Mutational analysis of a minibinder designed against an antitoxin domain

The target was the antitoxin Xre/MbcA/ParS-like toxin-binding domain-containing protein from Pseudomonadota.

Target sequence: MQFATVQPVLARSDLPVITDEEAAALARTTVNLFRGWELTDAEARTLLGDMAQRTWARWKTGDIGRIDRDLRARMAILMGIHKALRYLFADPARGYAWIRKPNAAFAGRSALDVMLRGEITDLIDLRAYLDAERGAW

Starting binder sequence: MKEMTKEDIVKEFKEIQKLFEKANKQYLSGIKNKKAVAEVTKKFYDYLIATEVYSDYYEEVVKNPDFIELKEGVDELLREVNK

This is the structural model for those sequences.
């Protein structure tokens, strides 16, 4: 039984059903997240599965088109990464800085370097690392 | 990046509610203002996602009867103006 008529878009269940309106809002939120992470356009496109330059340009203006299943999954994982950083860092700015810091857990690469490999499994691996860090405390 | 306080959550909900009431009143008067309905729908779903991503209050929000009523109204109005 759902607690509300709206399916959660993030991490509440393995198979959330989201509407086009929810997906578009998730895309707009992702744009804002990447601004906070200070990603370049090239970095943003890589994290979104090699998104076309023109599509990314439209997203930055709020022009969100149809969003396929892979892109929805990537965005959900990215929001989960942000939520984990919120739990781990009382000051949000420290979480944003953390994604660029070299990390022994990633063989000296940053979390951003891990994500920039461009595969959805790279995002999943980072999220799993952060979830384990939350659980370890 | 804008963390939402509980005060922000209440304030933004009330603002969206006002926009919905205006767009709904136009619809009930026979005016299909698709632009206004699209804008309130956008603000509503941005608010929903933001409460989960930028606050600790998502569960409280989605269980609130006022929120449930607004969501049902927004979804219905969007459907009606796009018929």
């Amino acid at each position: 039984m759902q607690f509300a008529t709206v399916q959660p878009v993030l991490a509440r269940s393995d198979l959330p059903v989201i509407t086009d309106e929810e997906a578009a809002a998730l895309a707009r939120t992702t744009v804002n997240l990447f601004r906070g992470w200070e990603l370049t356009d090239a970095e943003a496109r890589t994290l979104l599965g090699d998104m076309a330059q023109r599509t990314w340009a439209r997203w930055k203006t709020g022009d969100i088109g149809r969003i396929d299943r892979d892109l929805r999954a990537r965005m959900a994982i990215l929001m989960g990464i942000h939520k984990a950083l919120r739990y781990l860092f009382a000051d949000p700015a420290r979480g944003y800085a953390w994604i660029r810091k070299p990390n022994a857990a990633f063989a000296g690469r940053s979390a951003l370097d891990v994500m920039l490999r461009g595969e959805i499994t790279d995002l999943i691996d980072l999220r799993a690392y952060l979830d384990a860090e939350r659980g370890a405390w | 990046m804008k963390e939402m306080t509980k005060e922000d959550i209440v304030k933004e909900f009330k603002e969206i509610q006002k926009l919905f009431e205006k767009a709904n009143k136009q619809y009930l008067s026979g005016i299909k203002n698709k632009k206004a309905v699209a804008e309130v729908t956008k603000k509503f779903y941005d608010y929903l996602i933001a409460t989960e991503v930028y606050s600790d209050y998502y569960e409280e929000v989605v269980k609130n009867p006022d929120f449930i009523e607004l969501k049902e109204g927004v979804d219905e109005l969007l459907r009606e103006v796009n018929k």

All structures and effects on binding were computed, and none was measured experimentally.

In trial 1, introducing K71E into the parent (the best design so far, here the starting binder) was predicted to loosen its grip on the target greatly. Binder K71, in helix 4, had no steady target contact, yet the variant could not be placed on the target with confidence. The contacts did not explain this cost of reversing a charge.

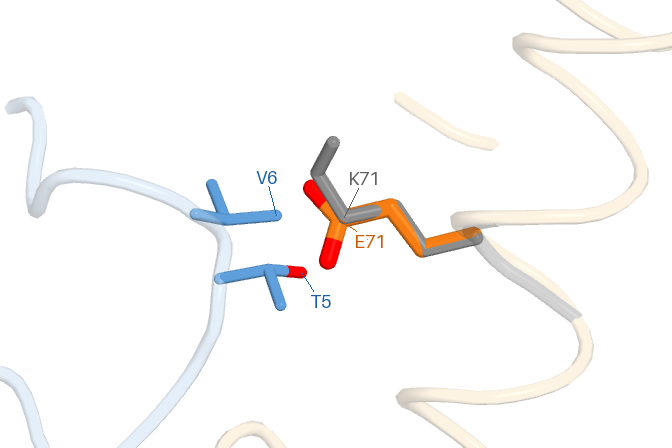
K71E overlaid on the parent's pose near target T5 and V6, with the old side chain gray, the new one orange and target residues blue. The close-ups each come from a single predicted structure, whose polar contacts are dashed; a bond that most other predictions lack is treated as absent in the text.

After S55N in trial 2, the binder was expected to bind more loosely. The backbone of S55, in the loop after helix 2, had hydrogen-bonded to target R86, whereas N55 made no lasting contact. Binder E52 also gave up its salt bridge to target K83 while gaining contacts with target P8 and V9. The small serine may suit the local shape of this loop.

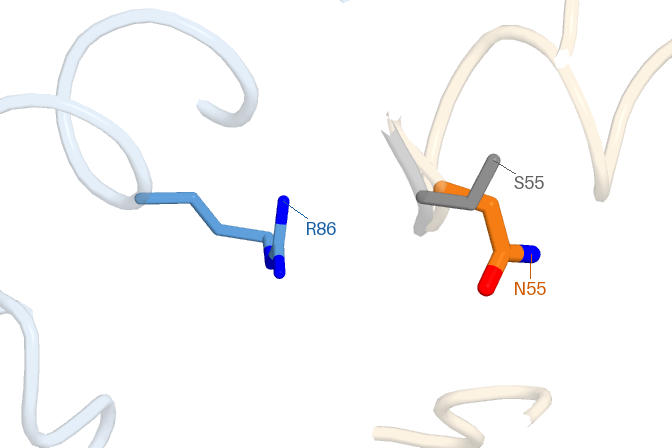
S55N beside target R86.

With the parent as the baseline, D46W in trial 3 sharply lowered predicted affinity. D46, in helix 2, had packed against target R28 and formed a salt bridge with it. Tryptophan removed the complementary charge and added a bulky ring, which together may explain why no reliable binding pose emerged.

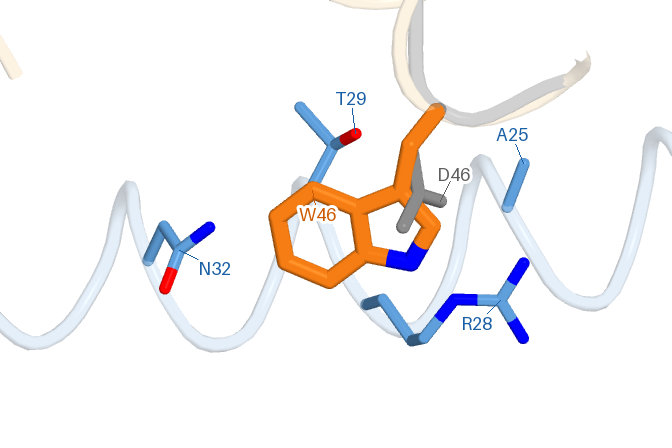
D46W overlaid on the parent's pose near target A25, R28, T29 and N32.

The E52Y variant of trial 4 outperformed the parent in predicted binding. E52, late in helix 2, had touched target L10 and formed a salt bridge with target K83. In a shifted pose, Y52 lay against target M79 and K83, and the backbones of both Y52 and binder S55 hydrogen-bonded to K83. An aromatic ring against the methionine and the nonpolar stem of the lysine apparently served better than the charge pair. This variant became the parent.

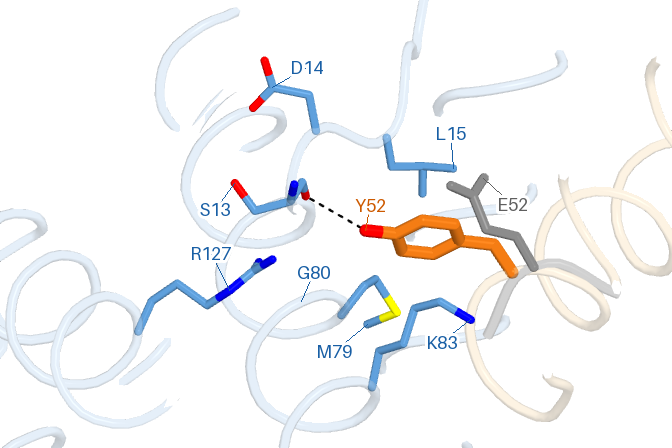
E52Y among target residues including D14, L15, M79 and K83.

Adding T41V/L48I/Y54F in trial 5 greatly weakened the modelled grip. All of these positions lay in helix 2. V41 lost the threonine's contact with target E21, and position 48 stayed clear of the target. Y54 had only grazed target T29, N32, L33, H82 and R86, whereas F54 met target L15, P16, I18, L26 and A76 in a different pose. The loss could not be assigned to any one mutation, and the parent was retained.

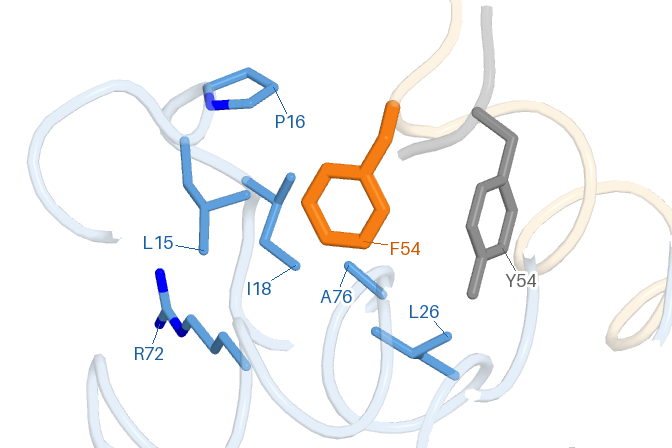
Y54F near target L15, P16, I18, L26 and A76, with the parent overlaid on the new pose.

After L78N in trial 6, the binder was predicted to bind about as before. L78, in helix 4, had rested against target E21, and N78 hydrogen-bonded to it instead. The pose shifted and binder Y52 left target M79. The new polar contact brought no net gain, so leucine was kept.

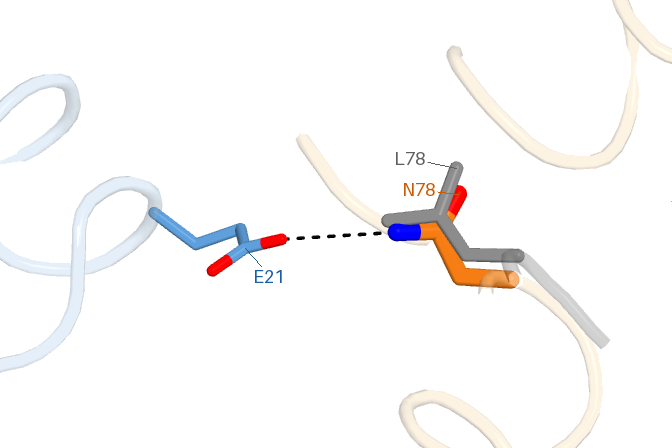
L78N beside target E21.

Relative to the parent, M1L/S55D/L78S in trial 7 lowered computed affinity. In the N-terminal loop, L1 kept the methionine's contact with target N32 and added target L33. However, D55 lost the backbone hydrogen bonds to target K83 and R86, and the short S78 no longer reached target E21. The salt bridge from binder D56 to target R86 and the packing of binder Y52 on target M79 also disappeared. These losses plausibly outweighed the added contact.

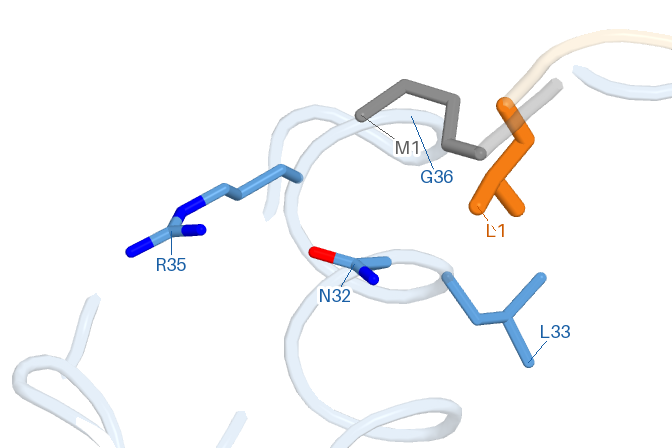
M1L near target N32, L33, R35 and G36.

The M1Q/Y52G/Y58K variant of trial 8 fell far below the parent in predicted binding and had no dependable pose. M1 had touched target N32, while Y58, in helix 3, had no steady target contact. Glycine at position 52 removed the ring that lay against target M79 and K83 and may have destabilized the helix. It was a likely contributor, although it was not tested alone.

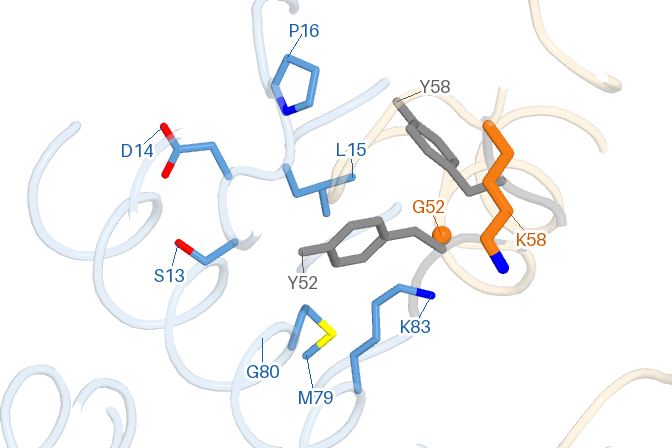
Y52G and Y58K overlaid on the parent's pose near target D14, L15, M79 and K83.

Grafting M1I/Y54F onto the parent in trial 9 improved its predicted grip. Position 1 moved from target N32 to G36. Where Y54 had made only glancing contact, F54 packed against target T29, N32, L33 and H82, suggesting that the ring settled better on this patch without its hydroxyl. As the pose shifted, binder E3 gained packing on target Y96, while binder Y52 left target M79 and binder S55 lost its bond to target R86. The pair was carried forward, though neither mutation was isolated, and Y54F had fared differently with other partners in trial 5.

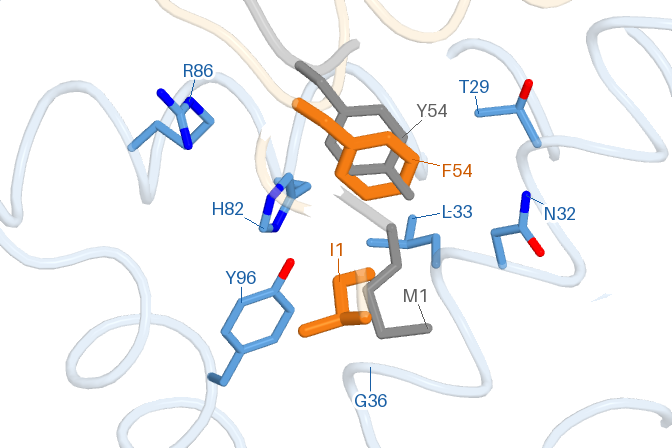
Y54F and M1I with target T29, N32, L33, G36, H82, R86 and Y96.

After S55D in trial 10, the binder was expected to bind far more loosely. D55 replaced the serine's backbone hydrogen bond to target K83 with a salt bridge. The pose shifted, however, and binder E3 lost its hydrogen bonds to target H82 and Y96 and its packing on target P92. As with asparagine, a larger side chain here seemed to disturb contacts elsewhere.

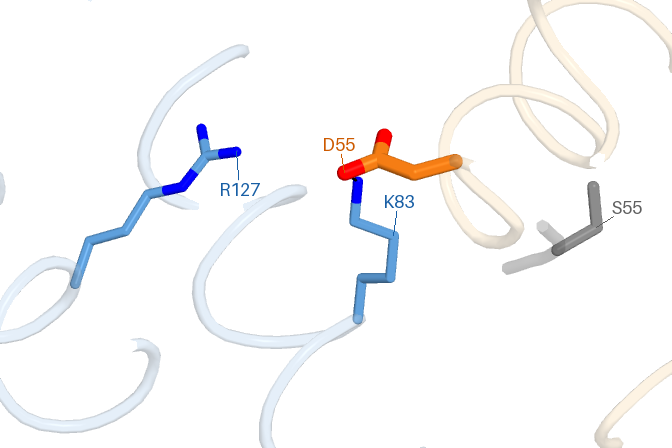
S55D near target K83 and R127, with the parent overlaid on the new pose.

Against the parent baseline, I1M/F20Y/A50R in trial 11 reduced predicted affinity. Position 1 moved from target G36 to Y96, position 20 in helix 1 stayed off the target, and R50 in helix 2 only brushed target T29, as alanine had. Binder V53 gained a backbone hydrogen bond to target H82, while binder E3 lost its own bond to that histidine. This exchange may have been unfavorable, but the mutation responsible was unclear.

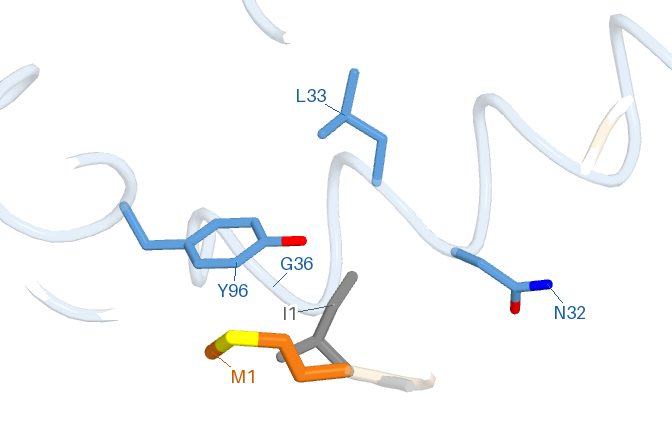
I1M near target N32, L33, G36 and Y96.

The I1M/R79K variant of trial 12 was computed to bind much less well than the parent. Position 1 left target G36 for Y87, and position 79 in helix 4 had no steady contact with either side chain. The pose shifted, separating binder T41 from target E21 and removing the packing of binder Y52 on target K83. Why such conservative mutations moved the binder was not evident from the contacts.

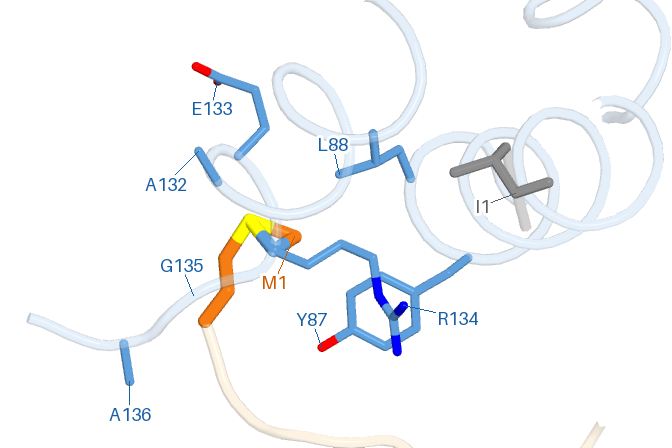
I1M near target Y87, L88 and A132 to A136, with the parent overlaid on the new pose.

Introducing E3R/Y52F/F54Y in trial 13 greatly loosened the modelled grip. E3, in the N-terminal loop, had formed a salt bridge with target R86, hydrogen-bonded to target H82 and Y96, and packed on target P92 and Y96. R3 kept none of this, consistent with repulsion from R86. F52 still engaged target K83 and also touched target F3 and M79, but Y54 merely skimmed target H82 and R86. In the shifted pose, packing between binder D46 and target R28, and between binder V53 and target T29, was also lost. The changes at positions 3 and 54 seemed the likelier causes.

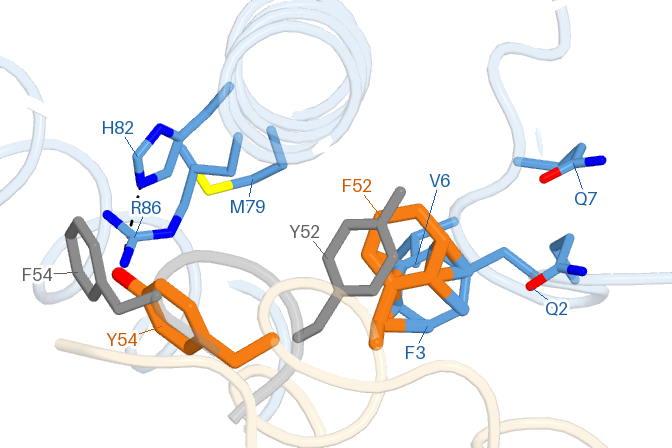
Y52F and F54Y with target residues including F3, M79, H82 and R86.

After I1M/L48K/E72K in trial 14, the binder was predicted to bind more tightly. The pose shifted, and the restored M1 left target G36 and only grazed target Y96. Position 72 in helix 4 remained out of contact. K48 formed a salt bridge with target E22 where leucine had made no steady contact. This charge pair was the most plausible source of the gain, although L48K was not isolated. The whole set entered the parent.

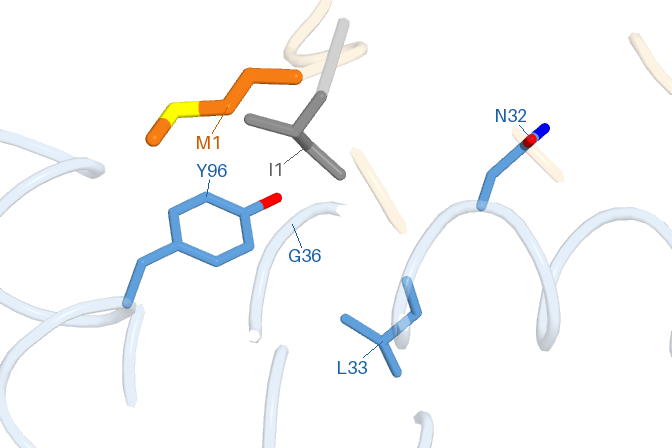
I1M shown with target N32, L33, G36 and Y96.

Compared with the parent, E3I/L78R in trial 15 sharply lowered computed affinity. R78 added a salt bridge to the existing contact with target E21, but I3 only packed on target R86, lacking the glutamate's salt bridge and hydrogen bonds. The pose shifted, binder F54 left target T29, N32 and L33, and binder helix 1 picked up contacts with target M1 and F3. Together with trial 13, this suggested that E3 helped hold the binder in position.

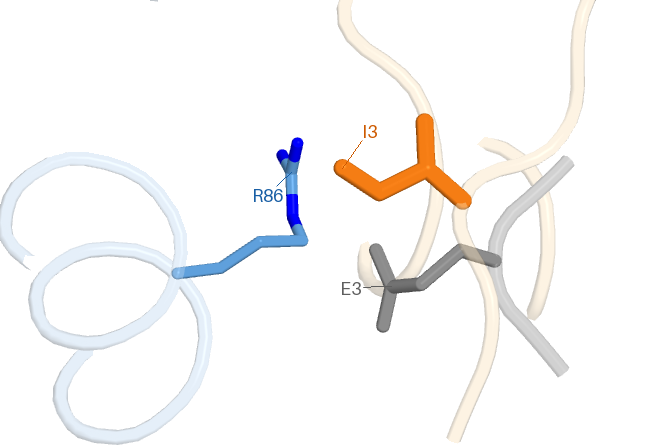
E3I beside target R86, with the parent overlaid on the new pose.

The D46M variant of trial 16 underperformed the parent in predicted binding. M46 packed on target A25 and R28 but could not form the aspartate's salt bridge to R28. With tryptophan also disfavored, this position appeared to need negative charge more than nonpolar surface.

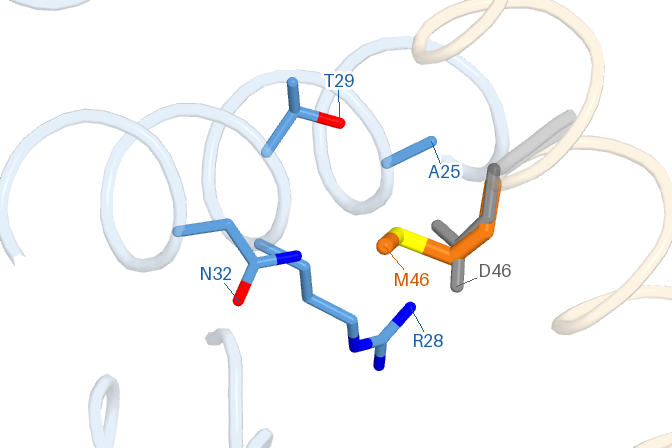
D46M near target A25, R28, T29 and N32.

The best design was that of trial 14, which differed from the start by L48K/E52Y/Y54F/E72K. Its interface was modelled with confidence, and its predicted binding was far better than that of the starting binder.

Final binder sequence: MKEMTKEDIVKEFKEIQKLFEKANKQYLSGIKNKKAVAEVTKKFYDYKIATYVFSDYYEEVVKNPDFIELKKGVDELLREVNK

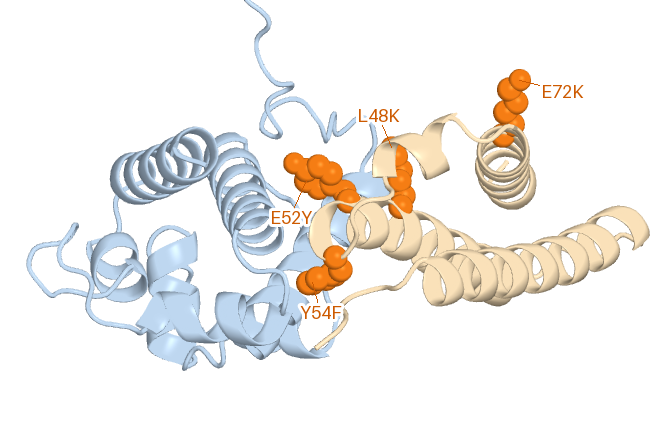
The final complex, with the target pale blue, the binder pale orange and side chains that differ from the start as orange spheres.

Overall, the predictions favored a nonpolar stretch of binder helix 2 flanked by complementary charges. Binder I49 and V53 covered target A25, L26, T29 and M79, while Y52 lay against target K83 and F54 against target T29, N32, L33 and H82. Acidic side chains suited binder positions 3 and 56, facing target R86, and position 46, facing target R28. Lysine suited binder position 48, opposite target E22. Binder T41, Y45 and L78 packed around target E21, with asparagine tolerated at 78, and the loop position 55 was best left as serine. Of the mutations retained, only E52Y was tested alone.

The predictions disfavored removing the acid at binder position 46, enlarging S55 and reversing the charge of K71, as well as combinations that replaced E3 or stripped the ring from position 52. New salt bridges did not compensate when the pose shifted and established contacts were lost.